Side-chain replacements in a minibinder against a bacterial peptidyl-prolyl cis-trans isomerase

Target isomerase: MKRLSLLMCASSLALASVAAQAAAPASSETLPSGVVVQTLTKGTGPSPKASDTVKVHYRGTLTDGKEFDSSYKRGQPISFPLNRVIPCWTEGVQKMQVGGKAKLTCPAATAYGERGVPGTIPPNATLNFEVELLGIGG

Starting binder, 80 residues: DQETENIIVEIFEESKTPEELLEKLEKNPKVKDFYEFIKKVMKNKKAKEYLKELIELIKEYGGYITFLIGIKRLEKLAAQ

Predicted starting complex, target first:
């Protein structure tokens, strides 16, 4: 509910007028591995299992906000078996629903560890991914 | 396309060295454009060393997202 909407006075159950924190997650869950799944848009479809093939758009950033990859910039989503990616994604995307969008915060141990990805992801980096789950199956 | 990318990722996961990767790519006509790219990589010492590292990363962390993250730097290195 924005300030300009006060005009209506009707209603606002959801006062928690959210201001410039529009990126704040609507809900979040911290998994036992330390992965944080912050639901940005709750989907209406099913949640995938680790053995499923999923189709996603994503954007990856370092904790300082530097983007290291984006399927949006490539202009097409990617499909893949959910159990053949870094543990952060295997665990985190299972918490999403088709049609939804979430932010995954990946401790290094669930991502690329001490090794990183040379030239792109430094050692021991925590990674942020915005993931849009477009579908299950292929 | 996605089928071609899947083939490439599987070949990465089966390979231990840049040379082995190149041999396996050569045998599959569906990935001919990527094979030609890797031949160019093999001629550039920095790109070849990075390719060796990328093979190891893909084997350790799974290939689908890791390949896409790493291939961008490989392309930059191979362009000199």
């Amino acid at each position: 509910m924005k300030r300009l909407s006060l005009l209506m006075c009707a209603s606002s159950l959801a006062l928690a007028s959210v201001a410039a924190q529009a990126a704040a997650p609507a809900s979040s869950e911290t998994l036992p591995s330390g992965v944080v799944v912050q639901t940005l848009t709750k989907g209406t479809g099913p949640s995938p299992k680790a053995s499923d093939t999923v189709k996603v758009h994503y954007r990856g950033t370092l904790t300082d906000g530097k983007e290291f990859d984006s399927s949006y910039k490539r202009g097409q989503p990617i499909s893949f078996p959910l159990n053949r990616v870094i543990p952060c994604w295997t665990e985190g995307v299972q918490k999403m629903q088709v049609g939804g969008k979430a932010k995954l915060t990946c401790p290094a141990a669930t991502a690329y560890g001490e090794r990183g990805v040379p030239g792109t992801i430094p050692p021991n980096a925590t990674l942020n991914f915005e993931v849009e789950l477009l579908g299950i199956g292929g | 396309d996605q089928e071609t990318e899947n083939i490439i990722v599987e070949i990465f996961e089966e390979s231990k060295t840049p040379e082995e990767l190149l041999e396996k790519l050569e045998k599959n006509p569906k990935v001919k454009d990527f094979y030609e790219f890797i031949k160019k990589v093999m001629k550039n010492k920095k790109a070849k060393e990075y390719l060796k590292e990328l093979i190891e990363l893909i084997k350790e962390y799974g290939g689908y997202i890791t390949f896409l993250i790493g291939i961008k730097r490989l392309e930059k290195l191979a362009a000199q």

The site on the target combined hydrophobic residues, including Y58, I78, F80, I86, W89 and Y112, with a loop running from R115 to I121. Target D69, R74, R84 and R115 supplied charges. The binder met this surface mainly through its fourth and fifth helices and the loop between them. All structures and binding effects described here were predicted by computation, not measured.

Round 1 applied Q2H, Y64F and R73S to the starting binder. Q2 had hydrogen-bonded to the backbone of target S79, Y64 had rested against target F80, P81 and R84, and R73 had grazed target P118 to T120. The variant was predicted to bind more weakly and was dropped. H2 and F64 shifted toward target I78, S73 bonded to target T120, and binder I65 lost target I78 and F80. The new bond may not have offset those losses and the missing S79 bond.

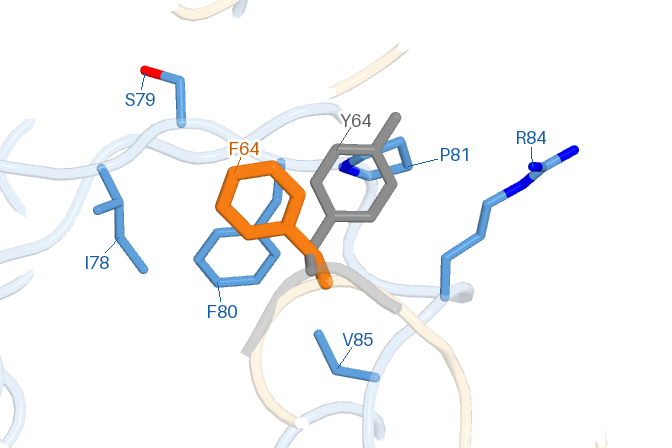
Y64F near target I78, F80, P81 and R84, with the old side chain in gray, the new one in orange and target residues in blue. Dashes in these pictures mark polar contacts in a single prediction; a bond that most other predictions lack is treated as absent in the text.

Round 2 tried E56D and Y61P in helix 4. E56 had formed a salt bridge with target R115, while Y61 had touched target I86, A111 and Y112 and bonded to the Y112 backbone. The pair scored below the start. D56 kept its bridge, but P61 lost A111 and the hydrogen bond, and binder E60 parted from R115. Proline lacks a backbone NH and may have distorted the helix.

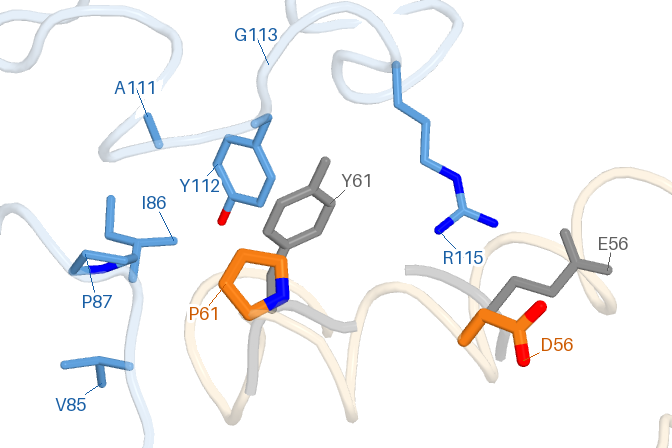
Y61P and E56D with target I86, A111, Y112 and R115.

Round 3 introduced I65W and R73W. I65 had sat among target Y58, I78, F80, V85 and W89, whereas R73 had hardly reached the target. The change was computed to be unfavorable. W65 hydrogen-bonded to target Y58 and D69, and W73 met target G119, but binder Y64 lost target P81 and R84. The bulky indole at 65 may have displaced its neighbor.

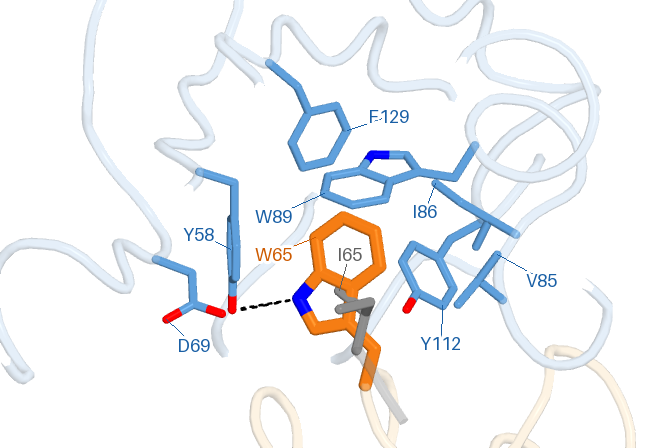
I65W among target Y58, D69, I86, W89 and F129.

Round 4 combined Y61F, L68F and R73Q. Y61 had contacted target I86, A111 and Y112, L68 had lain against target R74 and I78, and R73 had skimmed the target loop. Predicted to bind more tightly, this became the best design so far. F61 kept I86 and Y112 without the hydrogen bond, binder F68 kept the leucine's partners, and Q73 touched target G119. A ring at 68 may cover that surface better, though no replacement was tested alone.

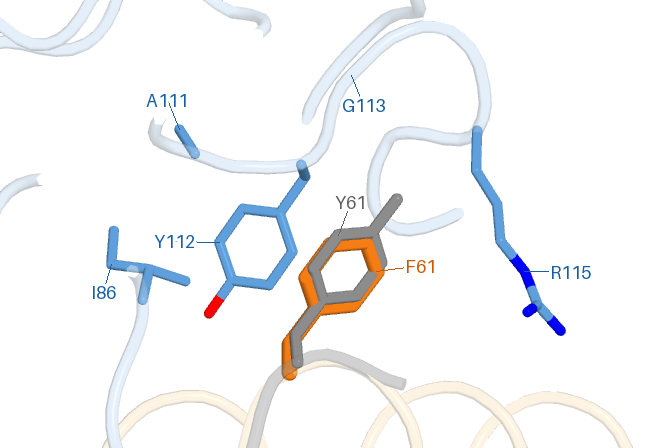
Y61F beside target I86, A111 and Y112.

Round 5 made V9I, E53K and Q73R in that new design. V9 had no steady target contact, E53 had bridged to target R115 and touched P118, and Q73 had met target G119. Predicted binding was about the same, and nothing was kept. I9 stayed off the target, while K53 and R73 only brushed it. The bridge from 53 was perhaps dispensable, with binder E56 and E60 still available.

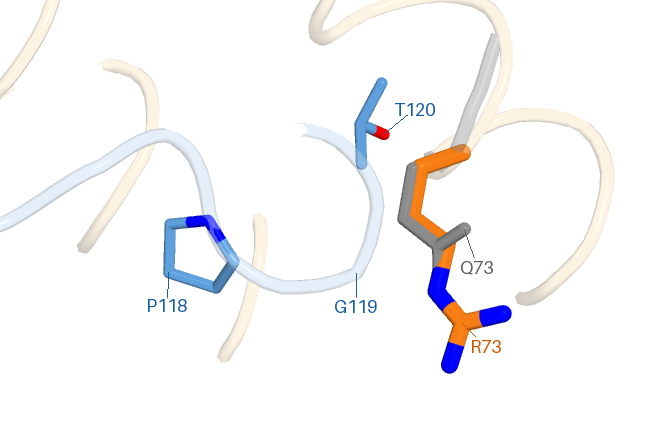
Q73R near target P118, G119 and T120.

Round 6 paired E56Y with F68V, replacing a salt bridge to target R115 and a ring against target R74 and I78. The combination was expected to hurt. Y56 leaned on R115, binder E60 lost its bridge too, and V68 scarcely reached the target. Both the lost charge pairing and the shorter side chain were plausible costs.

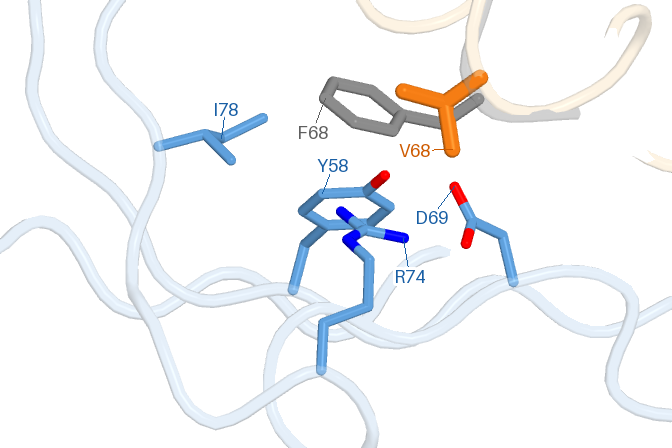
Binder F68V with target Y58, D69, R74 and I78.

Round 7 brought Q2N and F67Y. By then Q2 only skirted target Q76 to S79, and F67 had no lasting target contact. The pair was predicted to improve binding, and both were carried forward. N2 touched target I78 and hydrogen-bonded to the S79 backbone, while Y67 stayed off the interface. The shorter amide may have suited the target strand, but an indirect effect of Y67 was also possible.

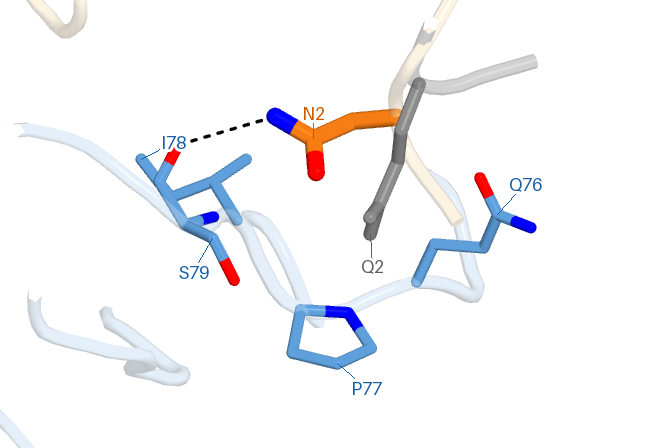
Q2N alongside target Q76, P77, I78 and S79.

Round 8 tested G62E and I69Y. G62 had made only glancing contact with target R84, and I69 had nestled among target F68, D69, Y112, V117, T120 and I121. The variant scored below the best design so far. E62 gained a salt bridge to R84, but Y69 lost V117 and T120. Tyrosine may have been a poorer shape for this pocket.

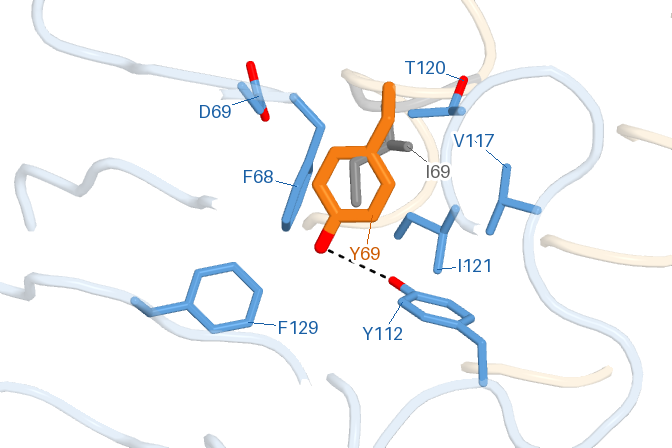
I69Y among target F68, D69, Y112, V117, T120 and I121.

In round 9 the replacements were L57A and F61S. L57 had covered target R115 and V117, and F61 had covered target I86, A111 and Y112. Together they were predicted to impair binding. A57 hardly reached R115, and S61 kept Y112 and made a backbone hydrogen bond with I86. The lost hydrophobic surface probably outweighed that bond.

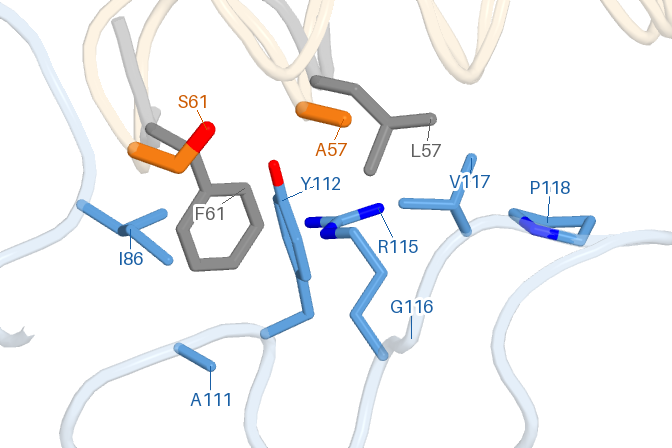
F61S and L57A with target I86, A111, Y112, R115 and V117.

Round 10 joined E56K to I69Y. E56 had paired with target R115, and I69 had filled the pocket by target F68 and Y112. This design was predicted to bind far more weakly. Y69 retained the pocket contacts and added a hydrogen bond to Y112, while K56 lost the bridge. A positive charge near R115 was a likely cost, although the tyrosine may have contributed.

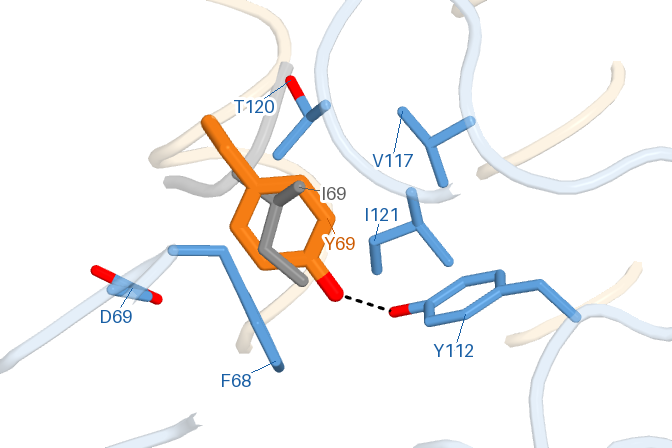
I69Y with target F68, D69, Y112, V117, T120 and I121.

Round 11 used F61P and G62E. F61 had lain across target I86, A111 and Y112, and G62 had just reached target R84. The result was computed to be strongly unfavorable. P61 held only Y112, E62 touched target R84 and V85 without a salt bridge, and binder E56 and E60 both lost target R115. As in round 2, proline may have disturbed helix 4.

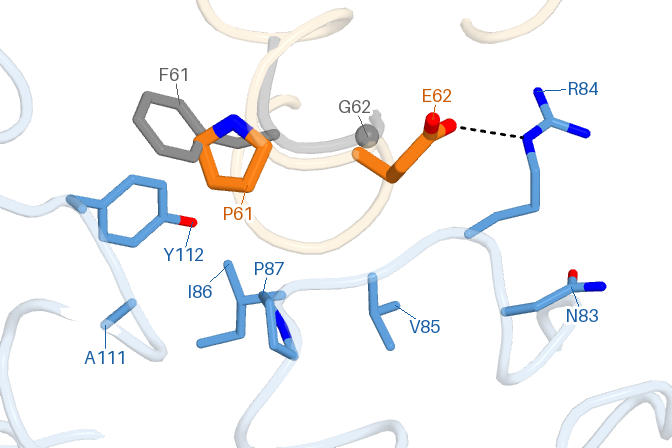
F61P and G62E near target R84, V85, I86, A111 and Y112.

Round 12 made E53D, Y64Q and F68M. E53 had engaged target R115 and P118, Y64 target F80, P81 and R84, and binder F68 target R74 and I78. The set was expected to hurt. D53 lost the salt bridge, Q64 kept only F80, and M68 kept only R74. Thinner contact at all three sites was the probable cause.

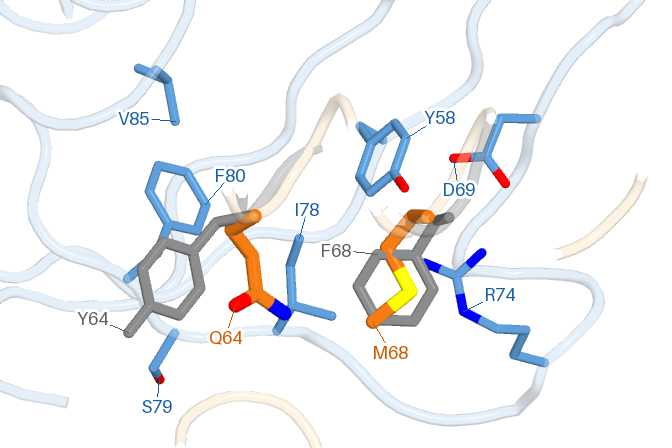
Binder Y64Q and F68M with target R74, I78 and F80.

Round 13 introduced Y50W, L57E and F61Q. Y50 had bonded to the backbone of target P118, L57 had touched target R115 and V117, and F61 had covered the patch around target I86. The variant scored far below the best design so far. W50 lost the hydrogen bond, E57 bridged to R115 as binder E56 let go, and Q61 bonded to the backbones of target I86 and A111. Polar contacts were apparently poor substitutes for hydrophobic ones here.

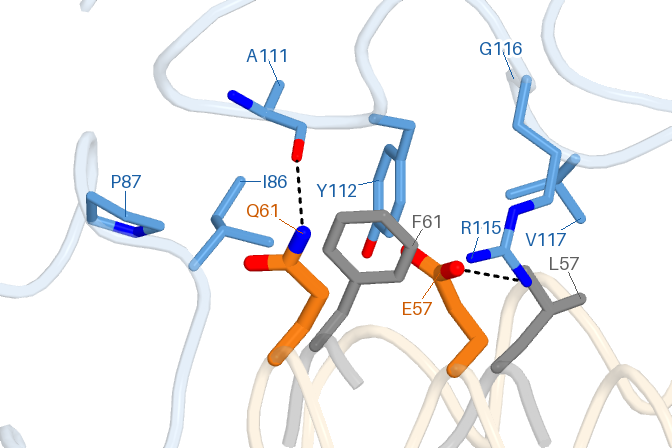
F61Q and L57E beside target I86, A111, Y112, R115 and V117.

Round 14 tried Y64L and F68Y. Y64 had rested on target F80, P81 and R84, and binder F68 on target R74 and I78. Predicted binding was essentially unchanged, so neither was adopted. L64 moved to I78, and Y68 kept the phenylalanine's partners. Both may have been neutral, or a loss may have canceled a gain.

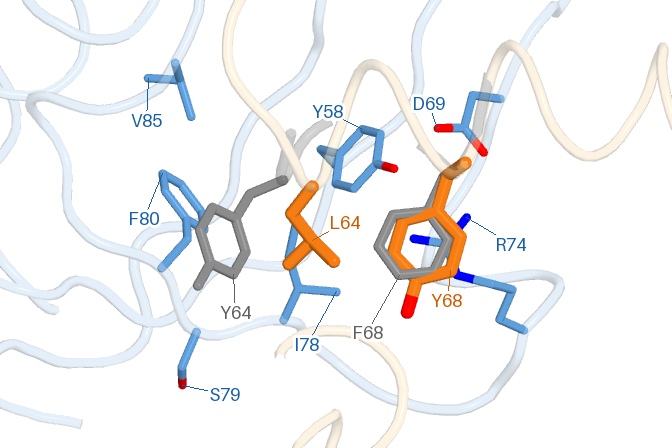
Binder Y64L and F68Y near target R74, I78 and F80.

Round 15 combined D1E and I69L. D1 had brushed target Q76, and I69 had occupied the pocket by target F68 and Y112. The design scored level with the best so far and was not kept. E1 remained peripheral, while L69 preserved the pocket contacts and bonded through its backbone to target T120. The pocket seemed to accept another aliphatic residue of the same size.

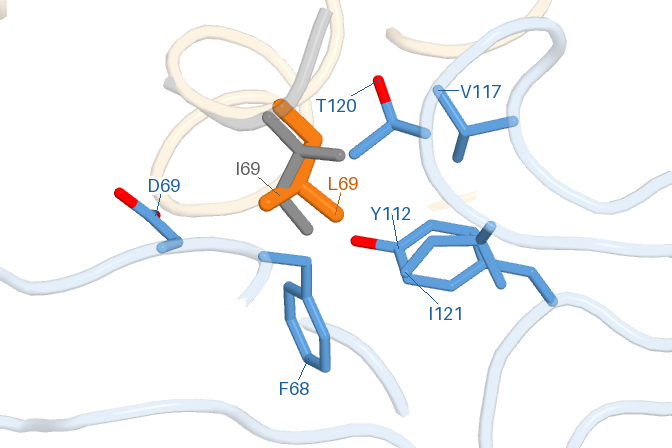
I69L among target F68, Y112, V117, T120 and I121.

Round 16 applied L57Y and G70K. L57 had lain against target R115 and V117, and G70 had grazed V117. The pair was predicted to impair binding. Y57 spread onto target Y112 and G116, and K70 reached V117, but binder Y50 lost target P118 and binder E56 lost its bridge. The added bulk may have pushed the target loop out of register.

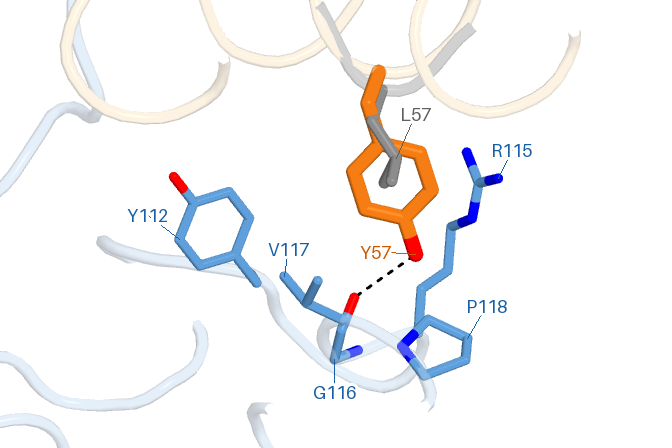
L57Y against target Y112, R115, G116, V117 and P118.

Round 17 paired V9I with F68Y. V9 had made no regular target contact, and binder F68 had touched target R74 and I78. The change was computed to be favorable, and both replacements were kept. Neither residue gained a partner, although binder N6 bonded to the backbone of target S79. The contacts did not clearly explain the result, and each replacement had earlier appeared in a neutral round.

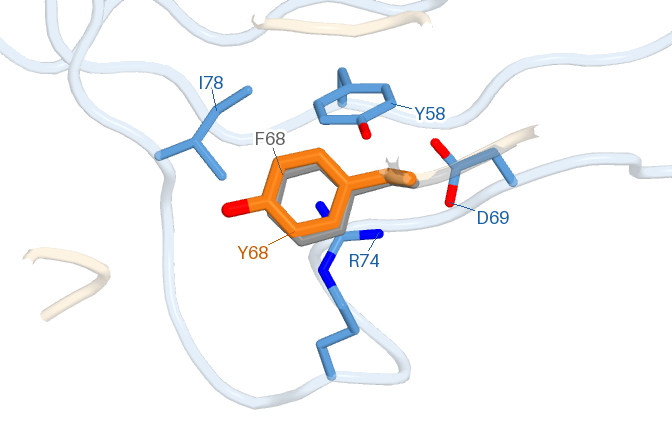
Binder F68Y with target Y58, D69, R74 and I78.

Round 18 tested E53K and Y68R. E53 had contacted target R115 and P118, and Y68 target R74 and I78. The variant was predicted to bind more weakly. R68 kept its partners but put a positive charge beside R74, and binder positions 53 and 56 both lost their bridges. Since E53K was tolerated in round 5, repulsion at 68 was the likelier cause.

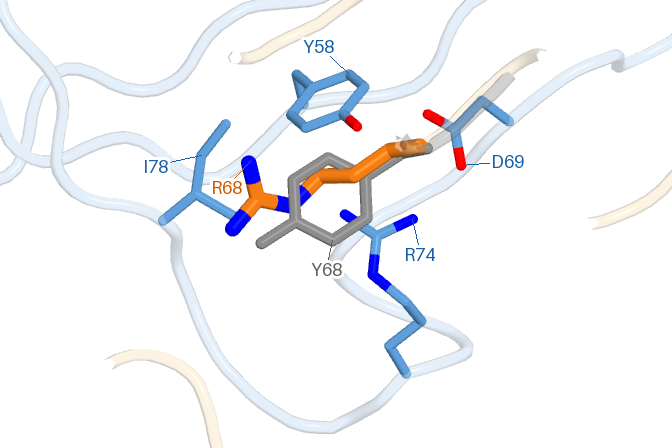
Y68R beside target Y58, D69, R74 and I78.

Round 19 made Y64D, I65Y and Q73S. Y64 had covered target F80, P81 and R84, I65 had touched target V85 and W89, and Q73 had skimmed the target loop. The set was expected to hurt badly. D64 bridged to R84, Y65 bonded to target D69 and S73 to target T120, but binder D1 and N2 lost their hold on target Q76, I78 and S79. As in round 3, a large ring at 65 may have shifted the binder.

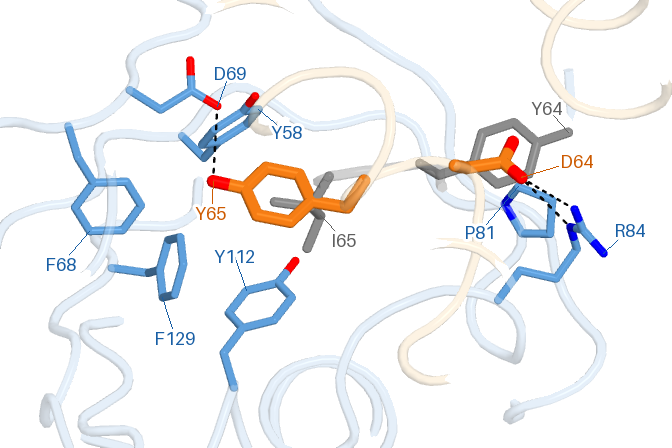
I65Y and Y64D with target Y58, D69, P81, R84 and F129.

The best design overall came from round 17. It carried Q2N, V9I, Y61F, F67Y, L68Y and R73Q, and was predicted to bind far more tightly than the start.

Final binder: DNETENIIIEIFEESKTPEELLEKLEKNPKVKDFYEFIKKVMKNKKAKEYLKELIELIKEFGGYITYYIGIKQLEKLAAQ

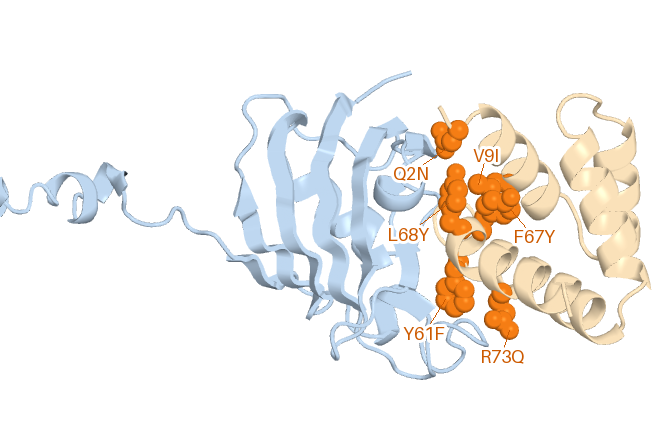
The final complex, with the target in pale blue, the binder in pale orange and side chains that differ from the start as orange spheres.

The predictions favored a binder with a closely fitted hydrophobic center: leucine at 57 against target R115 and V117, phenylalanine at 61 over target I86 and Y112, isoleucine at 65 by target V85 and W89, and isoleucine or leucine at 69 beside target F68. The best designs had an aromatic ring at binder 68 across target R74 and I78, and kept tyrosine at 64, where leucine appeared tolerable. Around this center, binder glutamates 53, 56 and 60 paired with target R115, glutamates 10 and 13 with target R84, and K72 with target D69. Binder N2, N6 and Y50 bonded to the target backbone, and T66 to target Y112.

Because replacements came in groups, individual effects remained inferences. The predictions disfavored designs with proline or polar residues at 61, departures from leucine at 57 or glutamate at 56, large rings at 65 or 69, and a small or positive side chain at 68. Added hydrogen bonds and salt bridges repeatedly failed to improve predicted binding when they came with a disturbed hydrophobic fit.